Antibody Fv variants against an S1 motif domain-containing protein from Actinomycetes

Target sequence: MSENSSWPQFVAAHAEGGVLDGVVARVLPFGAFVEVAPGIHGLLVTGAAEVPEAGTRLPVRIERIDVERRRFSLVKA

Starting Fv, with VH and VL each numbered sequentially: VH: QVQLQESGPGLVKPSQTLSLTCSFSGFSIDTEADIEGWIRQPSGKGLEWLAHIFFGIVEFYNPSLKSRLTISKDTSKNQVSLKITSVTAADTAVYFCAHASLGPPLKSYWGQGTLVTVSS VL: DIQMTQSTSSLSASVGDRVTITCRASQSISSYLNWYQQKPGKAVKLLIYYASNLYSGVPSRFSGSGSGTDYTLTISSLQQEDFATYFCQQYYSPLWTFGQGTKLEIK

This is the structural model for those sequences.
Amino acid sequence: MSENSSWPQFVAAHAEGGVLDGVVARVLPFGAFVEVAPGIHGLLVTGAAEVPEAGTRLPVRIERIDVERRRFSLVKA
Amino acid sequence: QVQLQESGPGLVKPSQTLSLTCSFSGFSIDTEADIEGWIRQPSGKGLEWLAHIFFGIVEFYNPSLKSRLTISKDTSKNQVSLKITSVTAADTAVYFCAHASLGPPLKSYWGQGTLVTVSS
Amino acid sequence: DIQMTQSTSSLSASVGDRVTITCRASQSISSYLNWYQQKPGKAVKLLIYYASNLYSGVPSRFSGSGSGTDYTLTISSLQQEDFATYFCQQYYSPLWTFGQGTKLEIK
């Protein structure tokens, strides 16, 4: 089920950069999927020793975004 | 029925660019695809990972092939492609595409492979 | 990068034997390790993921174990259809690497 109409507002507000509040939704060995708004997730890539646990809140910044496919990557801010 | 089908030129001359395409059927790579990648195997040798694309936006490449590789994903065609520049005889191999959905449930699919020969 | 070593390139065994294939990583990979089976003329199949989890549809005679740098694939009672080459693969790093493979030959 796709997210409602919040994606265009998210892109308009955040695609130029800036710091976002993220919550780790799903852990990978080198990063995590991080929710930055309801139903809006990005891929955080870190070193293996720096991977946060699920549920962790942390500041992140958008690294790369594909607006049409609603995909983006994150780095720790 | 899920299928991954590699297609490529079969024969390529040294110094040319090798282009490969993986076509997916039975599911869309736009909605469930977590990881798509390419692996190769020279005759009688082991498996060598080449590249993959995570979440359709983060690309990783085998550093031993340096900057010769480009992976791309075209969700409108349900395809993933690989280009290898400046090929030599060392690039002769069977090339596999693969897909992994991290789930739950975990799903892992490989194509049957396509042979590419680099020869003068 | 993380090197994966399968020190045994080929192994001969009889139907019914217990077979163990080993794989060593050049650094700790925290169980982020898969095992694959490759048979001539057939697609590569995932057997074990996350070091010890059996992939759906794989016979229960296959099992995986290990941690840190040392991992094993075990076939508890070898069957005729298990003649194949077996590869380990780490995914601790986004730069994936495979072991060299172990060819299992049935005598």

All structures and binding effects described here are model predictions, not experimental measurements.

1. The first variant is VH G56A/VL P94N. VH Gly56 has no steady target contact, while VL Pro94 rests against target Phe30. The pair is predicted to leave binding about the same, so the starting design remains the current lead. Asn94 keeps the Phe30 contact, and Ala56 only grazes target Arg69 and Arg71. Among other shifts, VH Glu32 gains a hydrogen bond to target His41 and VH Ile57 loses target Phe72, changes that may offset each other.

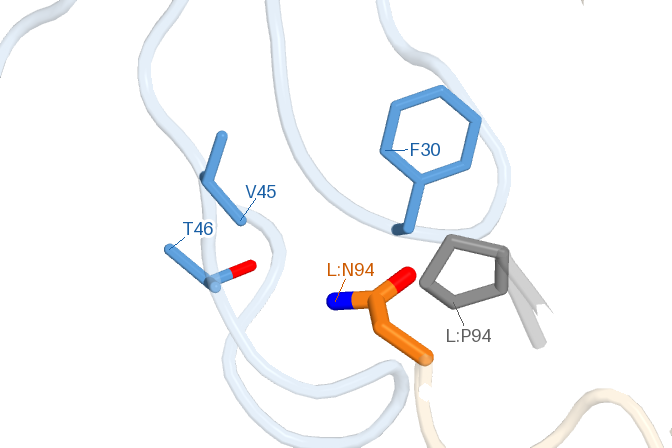
VL P94N beside target Phe30, Val45 and Thr46, with the old side chain gray, the new one orange and target residues blue. Here and below, any dashes link polar atoms that lie close in one sampled model; the text follows the consensus of the predictions, so the two can differ.

2. VH F54Y adds a hydroxyl to a CDR-H2 ring that lies against target Phe30 and Leu43. The mutation is predicted to weaken binding and is dropped. The complex cannot be modelled reliably, leaving the contacts of Tyr54 unknown. A plausible cost is burying a polar group on a nonpolar patch without a hydrogen-bond partner.

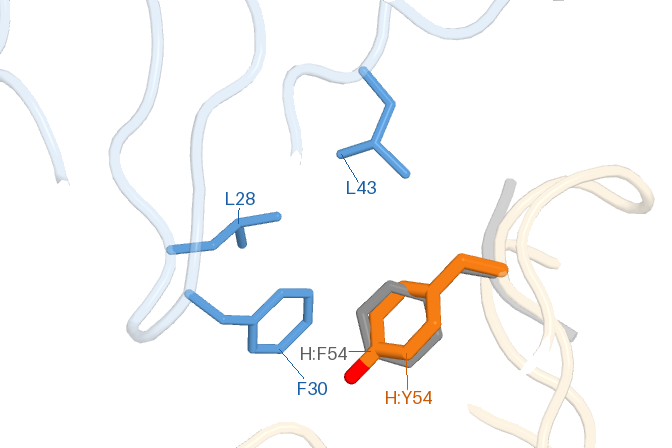
VH F54Y with target Leu28, Phe30 and Leu43.

3. VH D30K/F55L reverses the charge of Asp30, a CDR-H1 residue that brushes target Arg71, and replaces Phe55, which contacts target Phe33, Leu43 and Arg71. This variant is predicted to diminish binding greatly and is set aside. No dependable pose emerges. Lysine may be repelled by Arg71, or leucine may fit the site poorly, but the two effects cannot be separated.

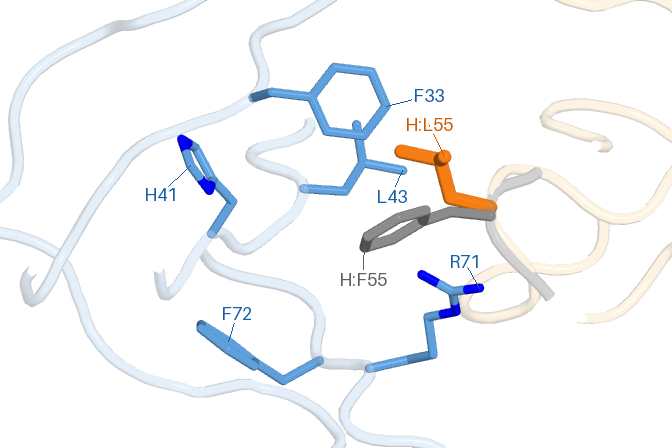
VH F55L, overlaid on the earlier design's pose, with target Phe33, His41, Leu43, Arg71 and Phe72.

4. VL P94L places a larger aliphatic side chain where the CDR-L3 proline meets target Phe30. Predicted binding is essentially unchanged, and the current lead stands. Leu94 reaches target Val45 as well as Phe30, VL Tyr32 and Tyr92 add contacts with target Ala48, and VH Ile57 trades target Ile65 for Ser73. The position apparently has room for leucine, though the added contacts bring no clear benefit.

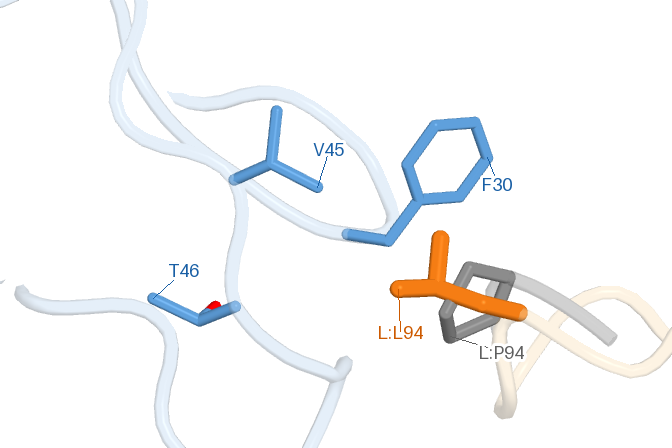
VL P94L near target Phe30, Val45 and Thr46, with the earlier binder overlaid on the new pose.

5. VH D30E/VL Y92N lengthens the acid near target Arg71 and removes a ring that sits against target Ala48. Together they are predicted to weaken binding, and neither is kept. The pose is too uncertain to assign new contacts. A small amide may cover Ala48 less well than tyrosine does, although the longer acid could equally be responsible.

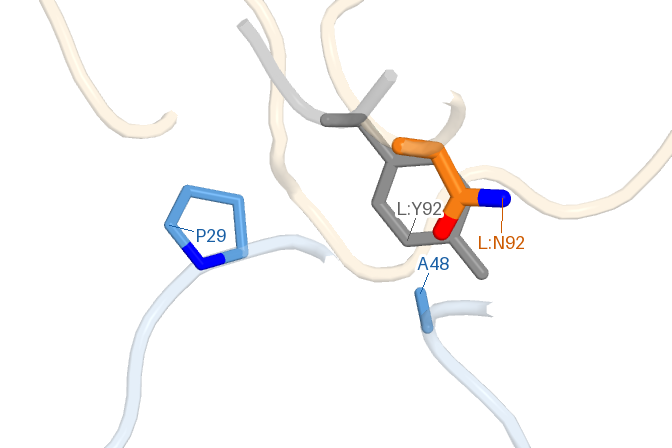
VL Y92N with target Pro29 and Ala48.

6. VH L102E introduces an acid into CDR-H3, where Leu102 makes a backbone hydrogen bond to target Arg26. The mutation is predicted to have little effect on binding and is not adopted. Glu102 only skims target Arg26 and Leu28, forming no salt bridge, and the backbone bonds from VH positions 102 and 103 both disappear. General charge attraction may compensate for their loss.

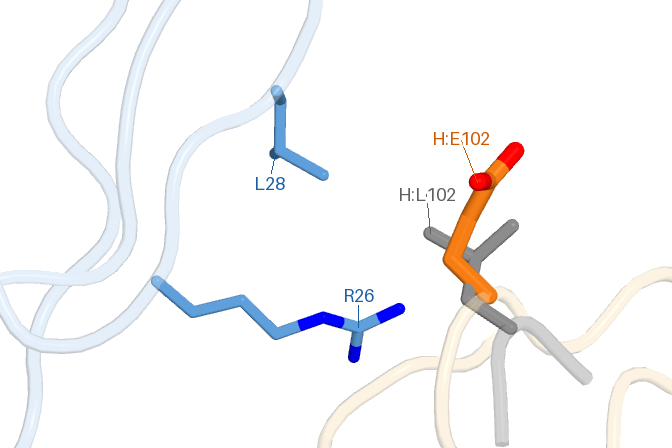
VH L102E with target Arg26 and Leu28.

7. VH L102I/VL Y91F makes two conservative changes, at the leucine bonded to target Arg26 and at a tyrosine lying on target Pro29. Predicted binding holds level, so the current lead stays. Phe91 still meets Pro29, suggesting that the ring suffices for this contact. Ile102 loses its backbone bond and lightly touches target Leu28 and Pro29. Elsewhere, VL Tyr32 gains target Ala48 and VH Val58 loses target Leu43.

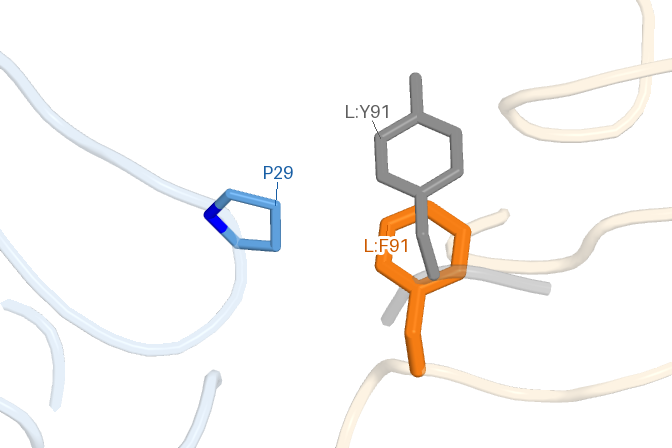
VL Y91F beside target Pro29.

8. VH D30Y/VL P94Y puts tyrosines in place of the aspartate bordering target Arg71 and the proline on target Phe30. The combination is predicted to diminish binding and is discarded. Without a trustworthy pose, the cause is unclear. Tyrosine may be too bulky at a VL site that accepts asparagine and leucine, or the loss of VH Asp30 may be costly.

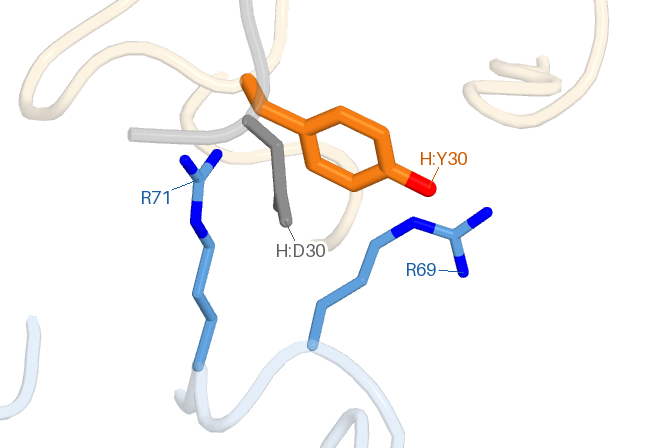
VH D30Y with target Arg69 and Arg71.

9. VH F55N substitutes a small, neutral amide for the ring that touches target Phe33, Leu43 and Arg71. It is predicted to strengthen binding and becomes the current lead. Asn55 retains only the Phe33 contact, while nearby VH Ile57 shifts from target Ile65 to Ser73. These contacts alone do not explain the gain. Asparagine may suit the CDR-H2 turn, or the polar surroundings of Arg71, better than a bulky hydrophobic residue does, which would also fit the leucine result in variant 3.

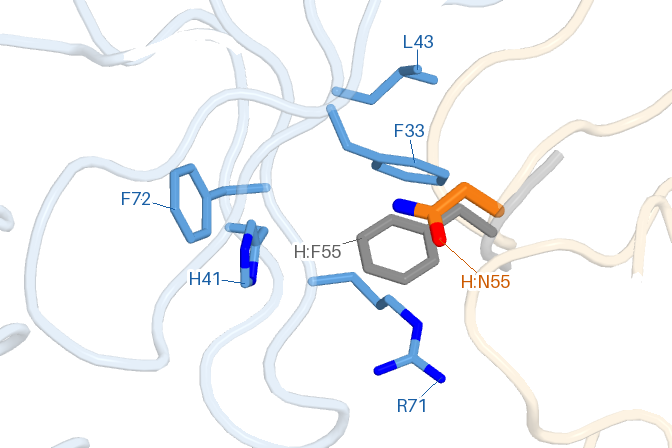
VH F55N with target Phe33, His41, Leu43, Arg71 and Phe72.

10. VH T31G/VL W96T shrinks two residues. VH Thr31 has marginal contact with target Arg71, and VL Trp96 has no steady target partner. The pair is predicted to boost binding, and both mutations join Asn55 in the current lead. Gly31 still only grazes Arg71 and Thr96 stays off the target, but VH Asp30 now makes a backbone hydrogen bond to Arg71 and VH Glu32 settles against it. Glycine's flexibility may let CDR-H1 fit around the arginine, though neither mutation is tested alone.

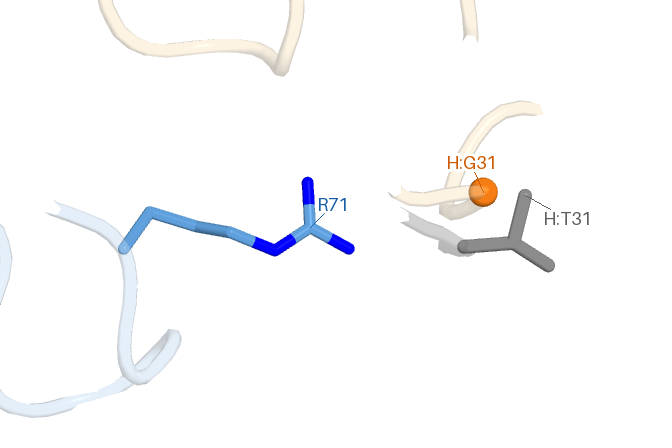
VH T31G beside target Arg71.

11. VH A100M enlarges a CDR-H3 alanine that makes no consistent contact with the target. It is predicted to leave binding much as it is, and the current lead is retained. Met100 does not engage the target either, so the extra bulk seems simply to be tolerated in this background.

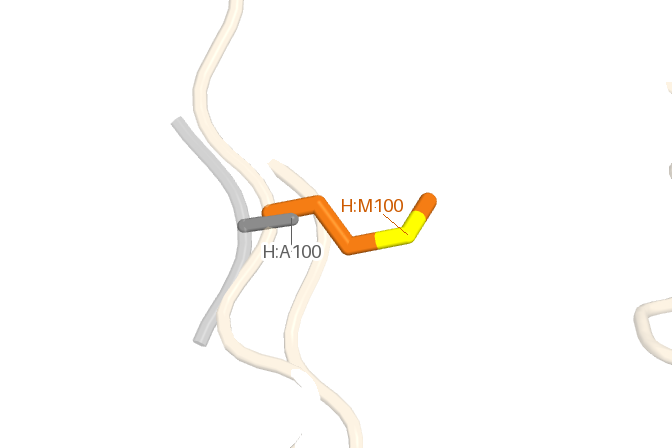
VH A100M, with no target residue close enough to draw.

12. VH A100M/VL T96W combines that methionine with a return to the original VL tryptophan. Neither VH Ala100 nor VL Thr96 steadily touches the target. This variant is predicted to strengthen binding and takes over as the current lead. Both new residues remain off the interface, yet VH Ile57 gains target Leu43 and Ile65. Comparison with variant 11 indicates that Trp96 helps when Met100 is present, perhaps through packing between VH and VL that positions the loops. It also hints that the gain in variant 10 owes more to Gly31 than to Thr96.

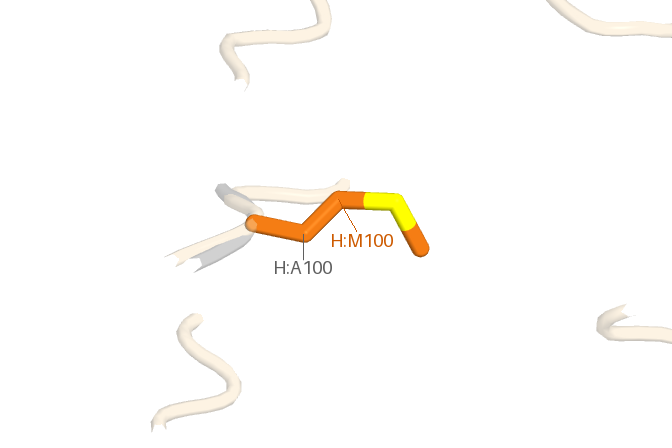
The VH A100M site in this variant, with no target residue within drawing range.

13. VH L102H/VL Y92F changes the leucine whose backbone bonds to target Arg26 and removes the hydroxyl from the tyrosine on target Ala48. The mutations are predicted to weaken binding and are not carried forward. His102 keeps the bond and adds target Pro29, and Phe92 spans target Ala48 and Ala49, but VH Ile57 loses target Leu43. That loss, or an unfavorable setting for histidine beside arginine, may outweigh the added contacts.

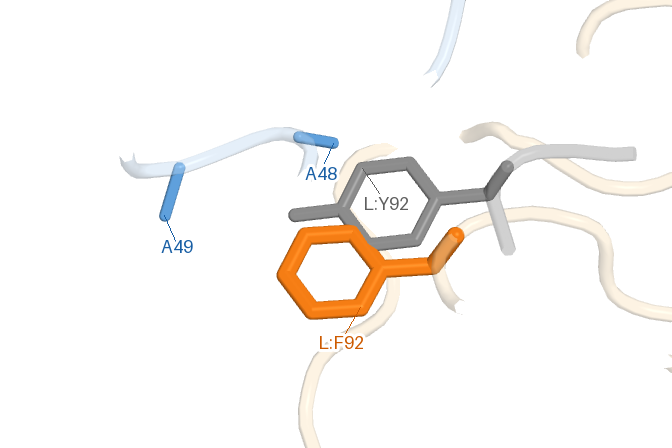
VL Y92F with target Ala48 and Ala49.

14. VH D30R/G56Y alters two neighbors of target Arg71: Asp30 makes a backbone hydrogen bond to it, and Gly56 just brushes it. The variant is predicted to diminish binding, leaving the current lead in place. Arg30 preserves the bond, and Tyr56 leans on target Arg69. A positive charge near two target arginines is a likely penalty, although tyrosine could also strain a turn that accommodates glycine or alanine.

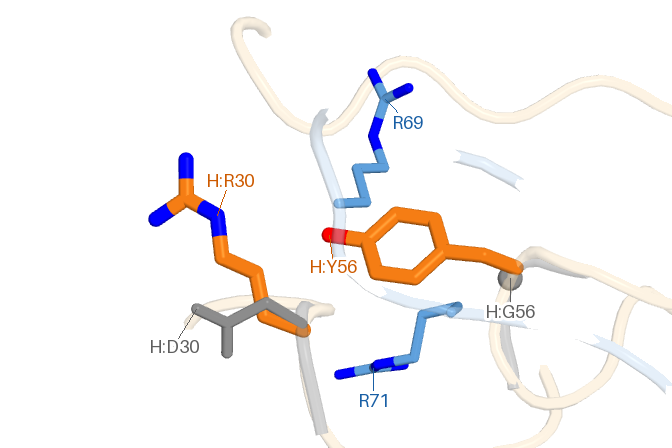
VH D30R/G56Y with target Arg69 and Arg71.

15. VH E32D/N55D shortens one acid and introduces another. In the current lead, Glu32 hydrogen-bonds to target His41 and lies against target Arg71, while Asn55 touches target Leu43 and makes a backbone hydrogen bond to Arg71. The pair is predicted to weaken binding and is rejected. Both aspartates form salt bridges with Arg71, and Asp55 keeps the backbone bond while touching target Phe33. However, the His41 bond is gone and VH Ile57 loses target Ile65. The salt bridges may not repay these losses and the cost of stripping water from two nearby acids.

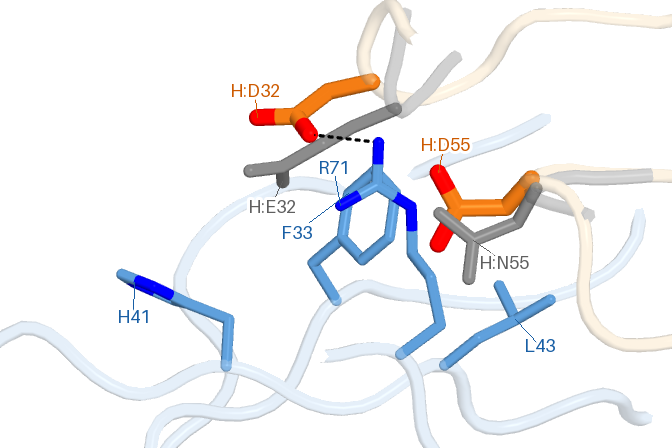
VH E32D/N55D with target Phe33, His41, Leu43 and Arg71.

The best design overall is variant 12, which carries VH T31G/F55N/A100M with the starting VL. Together these mutations are predicted to strengthen binding greatly over the starting Fv.

Final sequence: VH: QVQLQESGPGLVKPSQTLSLTCSFSGFSIDGEADIEGWIRQPSGKGLEWLAHIFNGIVEFYNPSLKSRLTISKDTSKNQVSLKITSVTAADTAVYFCAHMSLGPPLKSYWGQGTLVTVSS VL: DIQMTQSTSSLSASVGDRVTITCRASQSISSYLNWYQQKPGKAVKLLIYYASNLYSGVPSRFSGSGSGTDYTLTISSLQQEDFATYFCQQYYSPLWTFGQGTKLEIK

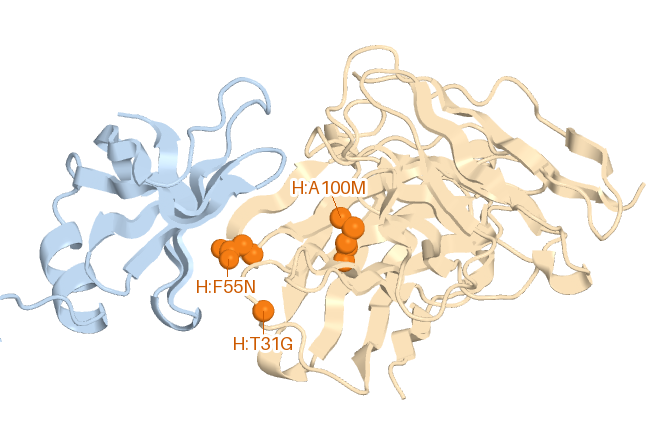
The whole final complex, with the target pale blue, the binder pale orange and side chains that differ from the start as orange spheres.

The predictions favor a hydrophobic center built on CDR-H2. In the confidently modelled final interface, VH Phe54 covers target Leu28, Phe30 and Leu43, and VH Ile57 contacts target Leu43, Arg64 to Asp66, and Arg71 to Ser73. VH Val58 and Phe60 meet target Val45, and VH Glu59 forms a salt bridge with target Arg64. Of these, only position 54 is varied, and it prefers phenylalanine to tyrosine.

Around target Arg71, the models favor small or polar residues: VH Asp30, Gly31 and a neutral Asn55 make backbone hydrogen bonds to it, while VH Glu32 also reaches target His41. Behind the interface, VL Trp96 is preferred to threonine alongside VH Met100.

The edges appear more tolerant. Aromatic VL residues 32, 91 and 92 cover target Pro29 and Ala48. VL position 94 accepts proline, asparagine or leucine against target Phe30, and VH position 102 accepts leucine, isoleucine or glutamate near target Arg26.

The predictions argue against phenylalanine at VH position 55 and against crowding more aspartates around target Arg71. They also suggest caution in replacing VH Asp30 or VL Tyr92: every variant that does so is predicted to weaken binding, though each carries a second mutation. On this target, added contacts alone are a poor guide to predicted affinity.